# Designing a nanobody against a fasciclin domain-containing protein

The target was a fasciclin domain-containing protein from an unclassified Polynucleobacter: MQLQNKVLKMSSSTYEHFEGCVLCGLIDTAISSGIFKIWTKLIKKSEWFQLLDNGGFFTLFIPTDAAFSRVPPEYLQALESNPEELNDFIDHFIVPEFASTKVHNSHYSSIAGDDLLIESNLSGPSVNRVSIKIENIIATNGMIHAVDSIDIFNTKKN

The binder began as this 118-residue nanobody: QVQLVESGGGLVQPGGSLRLSCVDSRSIFNYNKVNWYRQAPGKERELVAALPKSGSPLYADSVKGRFTISRDNAKNTVYLQMRDLKPEDTAVYYCNLRRPGSRRGVPWGQGTQVTVSS

A model of the two together, with the target as the first chain:
Amino acid sequence: MQLQNKVLKMSSSTYEHFEGCVLCGLIDTAISSGIFKIWTKLIKKSEWFQLLDNGGFFTLFIPTDAAFSRVPPEYLQALESNPEELNDFIDHFIVPEFASTKVHNSHYSSIAGDDLLIESNLSGPSVNRVSIKIENIIATNGMIHAVDSIDIFNTKKN
Amino acid sequence: QVQLVESGGGLVQPGGSLRLSCVDSRSIFNYNKVNWYRQAPGKERELVAALPKSGSPLYADSVKGRFTISRDNAKNTVYLQMRDLKPEDTAVYYCNLRRPGSRRGVPWGQGTQVTVSS
Repeated sequence: MQLQNKVLKMSSSTYEHFEGCVLCGLIDTAISSGIFKIWTKLIKKSEWFQLLDNGGFFTLFIPTDAAFSRVPPEYLQALESNPEELNDFIDHFIVPEFASTKVHNSHYSSIAGDDLLIESNLSGPSVNRVSIKIENIIATNGMIHAVDSIDIFNTKKN
Repeated sequence: QVQLVESGGGLVQPGGSLRLSCVDSRSIFNYNKVNWYRQAPGKERELVAALPKSGSPLYADSVKGRFTISRDNAKNTVYLQMRDLKPEDTAVYYCNLRRPGSRRGVPWGQGTQVTVSS
């Protein structure tokens, strides 16, 4: 599945708005990409649907639909039927500040409190060793990184 | 156990102001997000405002510009300052917080009633 060329014109060295979604917020940018259908379905049911475009600057680490295809269907069903679990899940993917892949070996805190380490390696940028497939997608109120797995955070490992 | 206690509600005329308080018997440091919700009779509980550990406060469209969420760490208290109150703001208001590791460790409190009536 491919992003529209308009969205993909954003290189890692620039933060220009893409032609096809000029001056779009994070949610509309994610929808227009075409590769975040599962995540956008989840976000629309979450508290963040009205919060993301209502002030503030955020960086989203959004799992692609391919990343979600490796998640058990019953887990997704549980998220969709349990608002508190859904909101806790979404909190893991939102950083309330600018988090560019251009700043090597940087640590950021997600809303959920995860320590997200952004690194560069020979195969490209990563967050907690999960590949960032498309980086630095700019929106009017933030930035999106497309990630290859939902496992960008530490879940309950004590 | 963490126990959040809401207070500061009451009866107020349209255009009036109230300041709600949410007290955490422990420290309010080291939580990820503190939220204010409200629930009007016959409606689902809805998020009104959120205060992340870092970053700017967040507000629902219906209250943006009228409500202000803040915290006083010395008093272990989170506030919701409500201005220009309208009849549609009538609801029971609840605070809730998200701590790393478990959402189930913070049960809902009794809430505080806000009634805006001429």

The target's site had a hydrophobic patch, including W48, L51, F58 and I111, alongside acidic helix residues such as E47, D88 and D91. At the start, binder L58 and P52 in CDR2 lay against the patch, while K33 in CDR1 and R98 in CDR3 formed salt bridges with those acids. The framework also took part, with binder Y37 hydrogen-bonding to target E47 and binder L47 resting against target E47 and L51.

Residues are numbered sequentially along each chain, not by an antibody scheme. Every structure and binding effect here was computed, and only experiments could confirm them. Each trial altered the current lead, the best design up to that point, and was compared with it.

Trial 1. N32S+S54N, in CDR1 and CDR2, was predicted to bind better and became the current lead. Binder N32 had hydrogen-bonded to the backbone of target A112, and the shorter serine reached the backbones of both I111 and A112. The binder's new N54 only grazed target P96 and S109, while its G101 gained a backbone-to-backbone hydrogen bond with A112. A closer fit to this target loop may explain the gain, though neither substitution was tested alone.

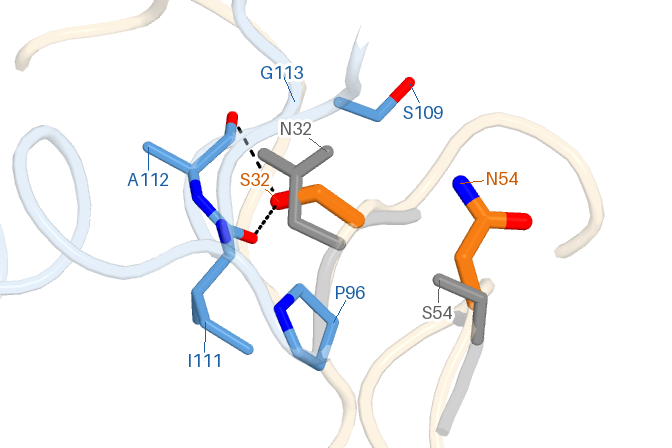
N32S+S54N is shown near target P96, S109, I111 and A112, with old side chains gray, new ones orange and target residues blue. Dashes in these pictures mark polar contacts in a single prediction; the description keeps to bonds found in a majority of the models.

Trial 2. With L58A, in CDR2, predicted affinity fell sharply, and leucine stayed. It had nestled against target W48, L51 and F58, a surface that alanine's single methyl group probably could not cover. The variant could not be placed reliably on the target, so its contacts were unknown.

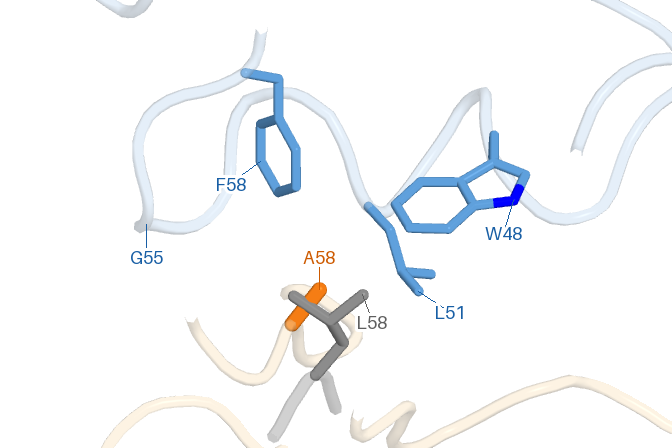
L58A is shown beside target W48, L51, G55 and F58.

Trial 3. S56Q, also in CDR2, left predicted affinity about the same and was not kept. Neither serine nor the longer glutamine made a lasting contact with the target, so exchanging these polar side chains apparently mattered little.

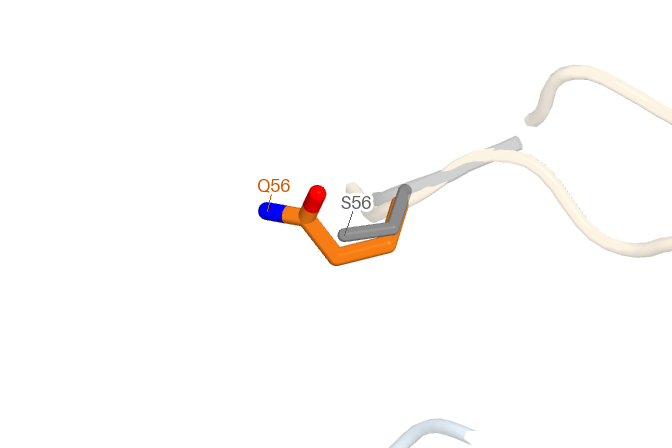
S56Q is shown with no target residue close enough to draw.

Trial 4. G105R, in CDR3, raised predicted affinity and was carried forward. Glycine had made no stable contact, whereas arginine lay against target E84 and formed a salt bridge with D88. Binder R98 also gained hydrogen bonds to target H92 and the D88 backbone. A long, positively charged side chain seemed well suited to this acidic helix.

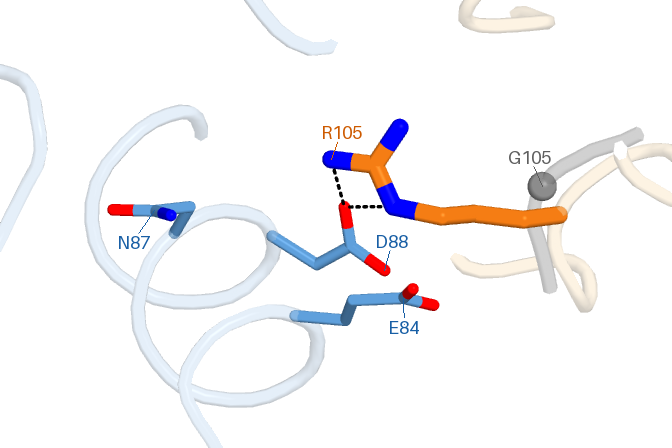
G105R is shown beside target E84, N87 and D88.

Trial 5. G101W+R105H, both in CDR3, was predicted to bind far worse and was dropped. Binder G101 had sat at the edge of target A112 and K157, and R105 had paired with target D88. No dependable model of the new complex emerged. Tryptophan may have crowded the loop, and the shorter, mostly neutral histidine may have lost the salt bridge, but their effects could not be separated.

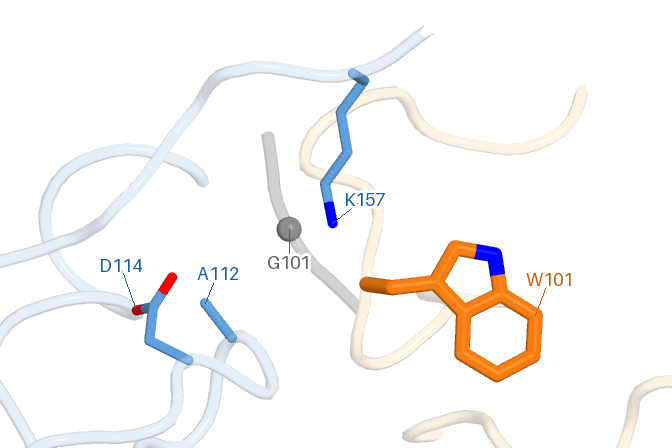
G101W is laid onto the earlier design's pose, near target A112, D114 and K157.

Trial 6. R98K+G101I, again in CDR3, lowered predicted affinity steeply, so the current lead stood. Binder R98 had formed salt bridges with target D88 and D91, hydrogen-bonded to H92 and touched A112. Lysine kept the charge but lacked arginine's broad hydrogen-bonding group, while isoleucine put a branched side chain where glycine had none. Either could have done harm, and the variant's placement was too uncertain to reveal new contacts.

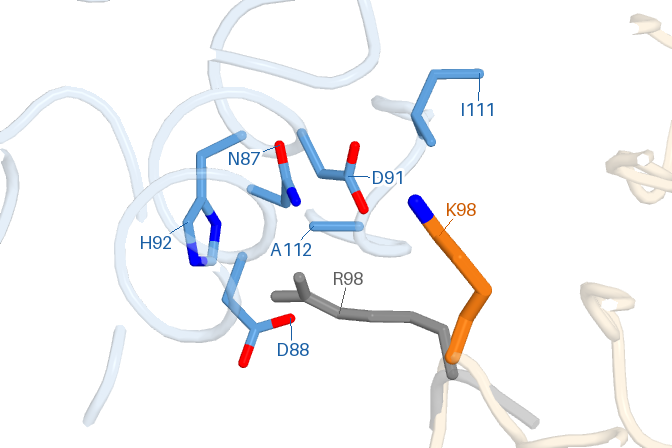
R98K is laid onto the earlier design's pose, near target D88, D91, H92 and A112.

Trial 7. L58A, now tried with R105 present, was predicted to bind worse and was rejected. Alanine touched target L51 but lost leucine's contacts with W48 and F58. Binder P52 picked up target P96, while binder S32 lost its hydrogen bond and packing with target A112. Underfilling the hydrophobic patch appeared to disturb other parts of the interface too.

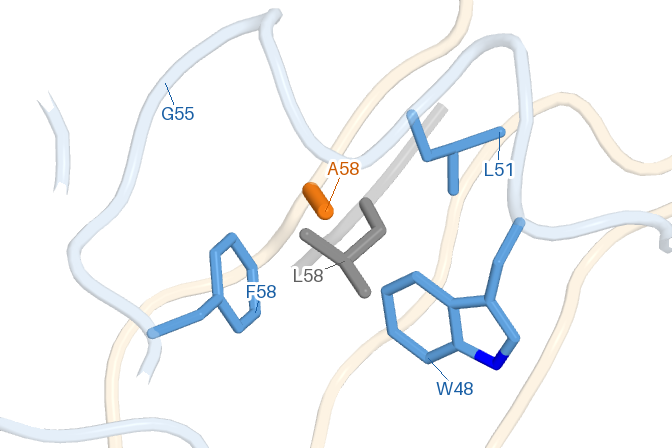
L58A is shown with target W48, L51, G55 and F58.

Trial 8. After P52A, in CDR2, predicted affinity fell a long way, and proline was retained. Its ring had rested on target I111, whereas the alanine variant had no trustworthy bound arrangement. Proline restricts the backbone as well as offering a nonpolar surface, so both loop shape and packing may have suffered.

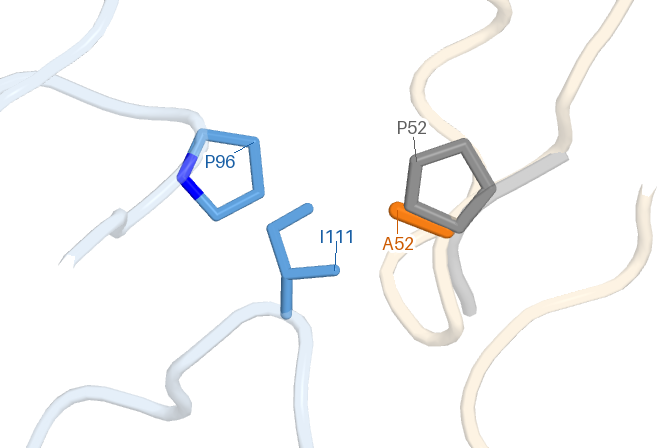
P52A is shown beside target P96 and I111.

Trial 9. K33L, in CDR1, was predicted to bind worse and was set aside. Leucine preserved lysine's contact with target I111 but could not form its salt bridges to E47 and D91. Hydrogen bonds from binder S32 to target A112 and from binder R98 to target H92 also disappeared. The position seemed to need a charged tip as well as a hydrocarbon stem.

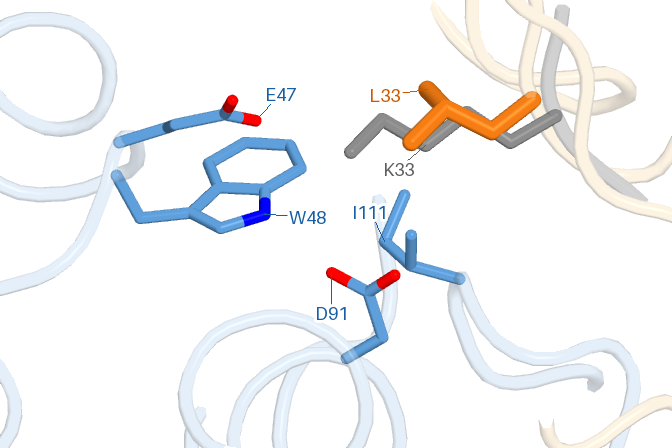
K33L is shown among target E47, W48, D91 and I111.

Trial 10. L58M lowered predicted affinity, leaving the current lead in place. Methionine still met target W48 and F58 but missed L51, and binder R98 lost its hydrogen bond to the target's D88 backbone. Hydrophobicity alone was apparently not enough, and leucine's branched shape probably fitted the patch more fully.

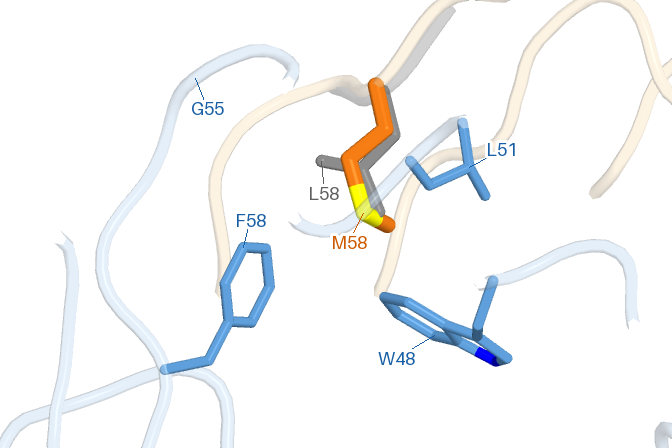
L58M is shown against target W48, L51, G55 and F58.

Trial 11. With S56Q+R99Q, in CDR2 and CDR3, predicted affinity rose, and both substitutions entered the current lead. The contacts did not explain why. Binder position 56 still had no lasting contact, position 99 only brushed target A112 before and after, and binder R98 lost its hydrogen bond to target H92. The earlier neutral result for S56Q hinted at a role for R99Q, but that substitution was never tested alone.

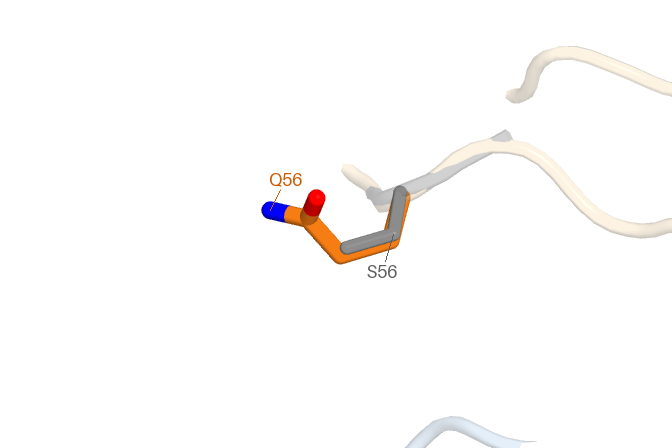
S56Q is shown without target residues, as none lay near enough to draw.

Trial 12. P100V, in CDR3, made little difference to predicted affinity and was not adopted. Proline had skimmed target A112, whereas valine leaned on G113. Binder R98 recovered its hydrogen bond to target H92, but binder G101 lost its backbone bond to target A112, so the gains and losses may have cancelled.

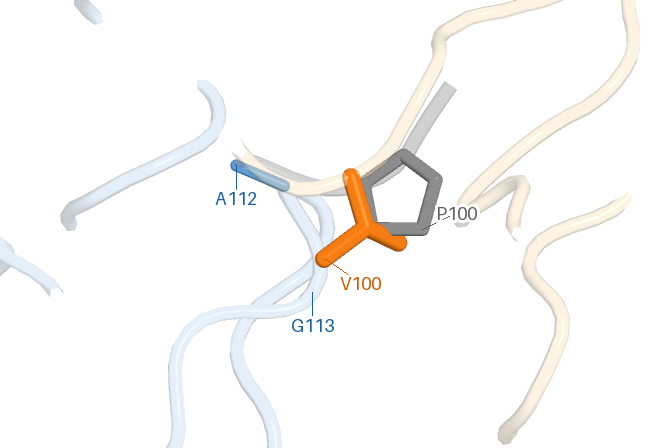
P100V is shown beside target A112 and G113.

Trial 13. P52Y was predicted to bind much worse and was discarded. Proline had fitted against target I111, and with tyrosine the complex could not be modelled with confidence. Since both a small side chain and a large aromatic one had fared badly here, proline's compact ring and constrained backbone were probably what mattered.

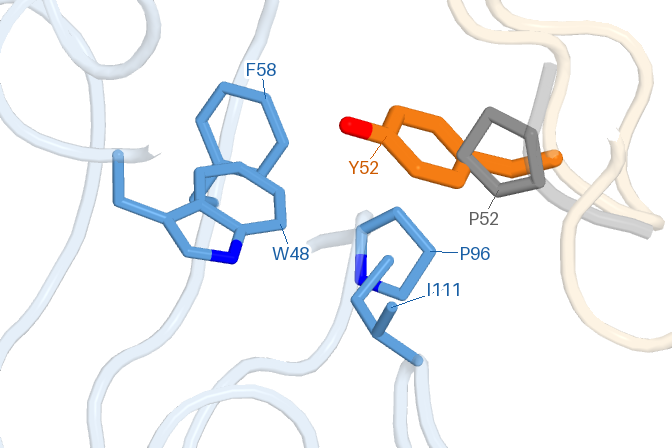
P52Y is shown among target W48, F58, P96 and I111.

Trial 14. R104G, in CDR3, was predicted to bind better and gave a new current lead. Arginine had held no steady partner, and glycine only just reached target D88. The new contacts lay mainly elsewhere: binder N54 settled against target P96 and hydrogen-bonded to the S109 backbone, while binder R98 packed against target D91. Exchanging an unpaired, bulky residue for a flexible one may have let the nanobody seat more closely.

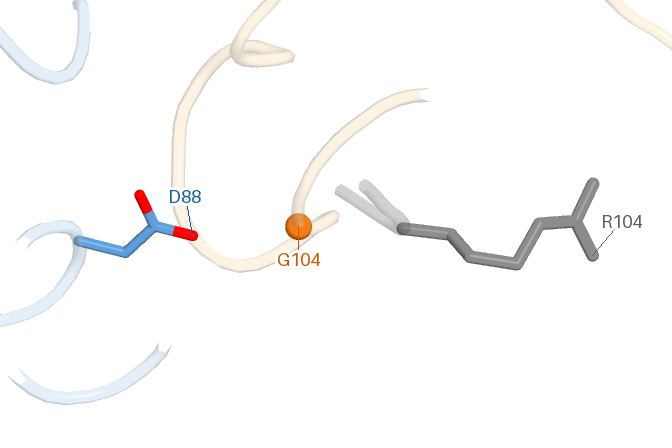
R104G is shown near target D88.

Trial 15. With G101R, predicted affinity fell heavily, and glycine was kept. Its backbone hydrogen bond to target A112 gave way to a glancing contact between arginine and target H92. Binder N54 lost its hold on target P96 and S109, and binder R105 lost its packing against target D88. Gains elsewhere, including a salt bridge from binder K33 to target E47, did not compensate. Glycine's small size or backbone freedom probably allowed the close approach to A112.

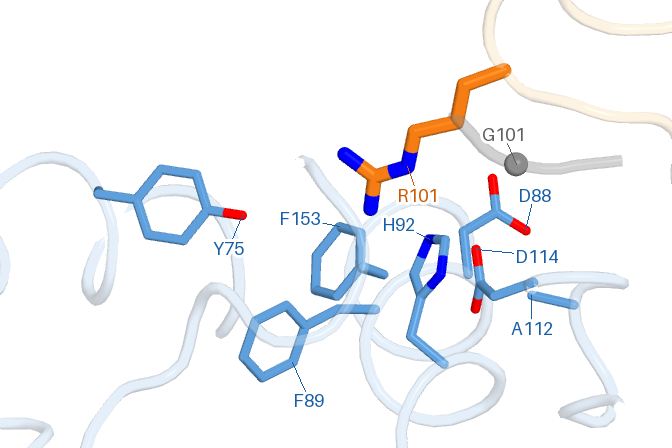
G101R is shown with target residues including D88, H92, A112 and D114.

Trial 16. N54K, in the binder's CDR2, left predicted affinity essentially unchanged, so asparagine remained. It had touched target P96 and hydrogen-bonded to the S109 backbone, whereas lysine both packed against S109 and hydrogen-bonded to it. One polar arrangement seemed about as good as the other.

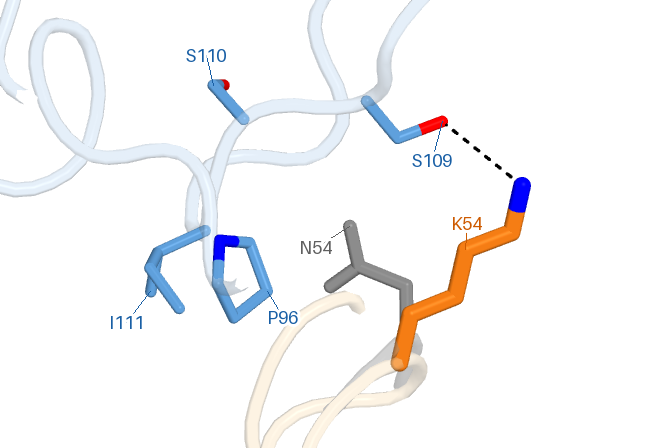
Binder N54K is shown beside target P96, S109, S110 and I111.

The best design came from trial 14 and carried N32S+S54N+S56Q+R99Q+R104G+G105R. It was predicted to bind far better than the starting nanobody, and its interface was modelled with confidence.

Its sequence was: QVQLVESGGGLVQPGGSLRLSCVDSRSIFNYSKVNWYRQAPGKERELVAALPKNGQPLYADSVKGRFTISRDNAKNTVYLQMRDLKPEDTAVYYCNLRQPGSRGRVPWGQGTQVTVSS

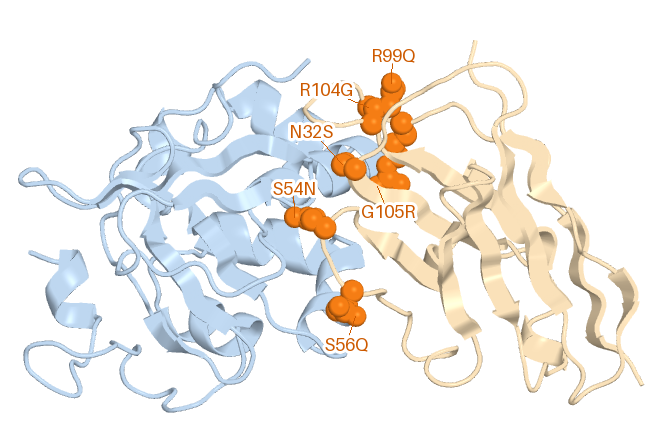
The whole final complex is shown with the target pale blue, the binder pale orange and side chains that differ from the start as orange spheres.

So what did this target want from a binder? At the hydrophobic patch, the predictions favored a precise fit: leucine at binder position 58, spanning target W48, L51 and F58, and proline at 52 against target I111. Facing the acids, they favored long, positive side chains, with binder K33 pairing with target D91, R98 with D88 and D91, and R105 with D88. Charge seemed useful where it found a partner, since predicted affinity rose in the trials that removed the unpaired arginines at 99 and 104.

Along the target's A112 loop, the favored design used small residues, serine at binder position 32 and especially glycine at 101. It also kept binder Y37 and L47 against target E47, and binder Y59 and K64 hydrogen-bonded to target N54, though these were never varied. Binder positions 54, 56 and 100 tolerated the alternatives tried. The predictions argued against shortening or reshaping L58, replacing P52, removing the charge at 33, or putting a bulky side chain at 101.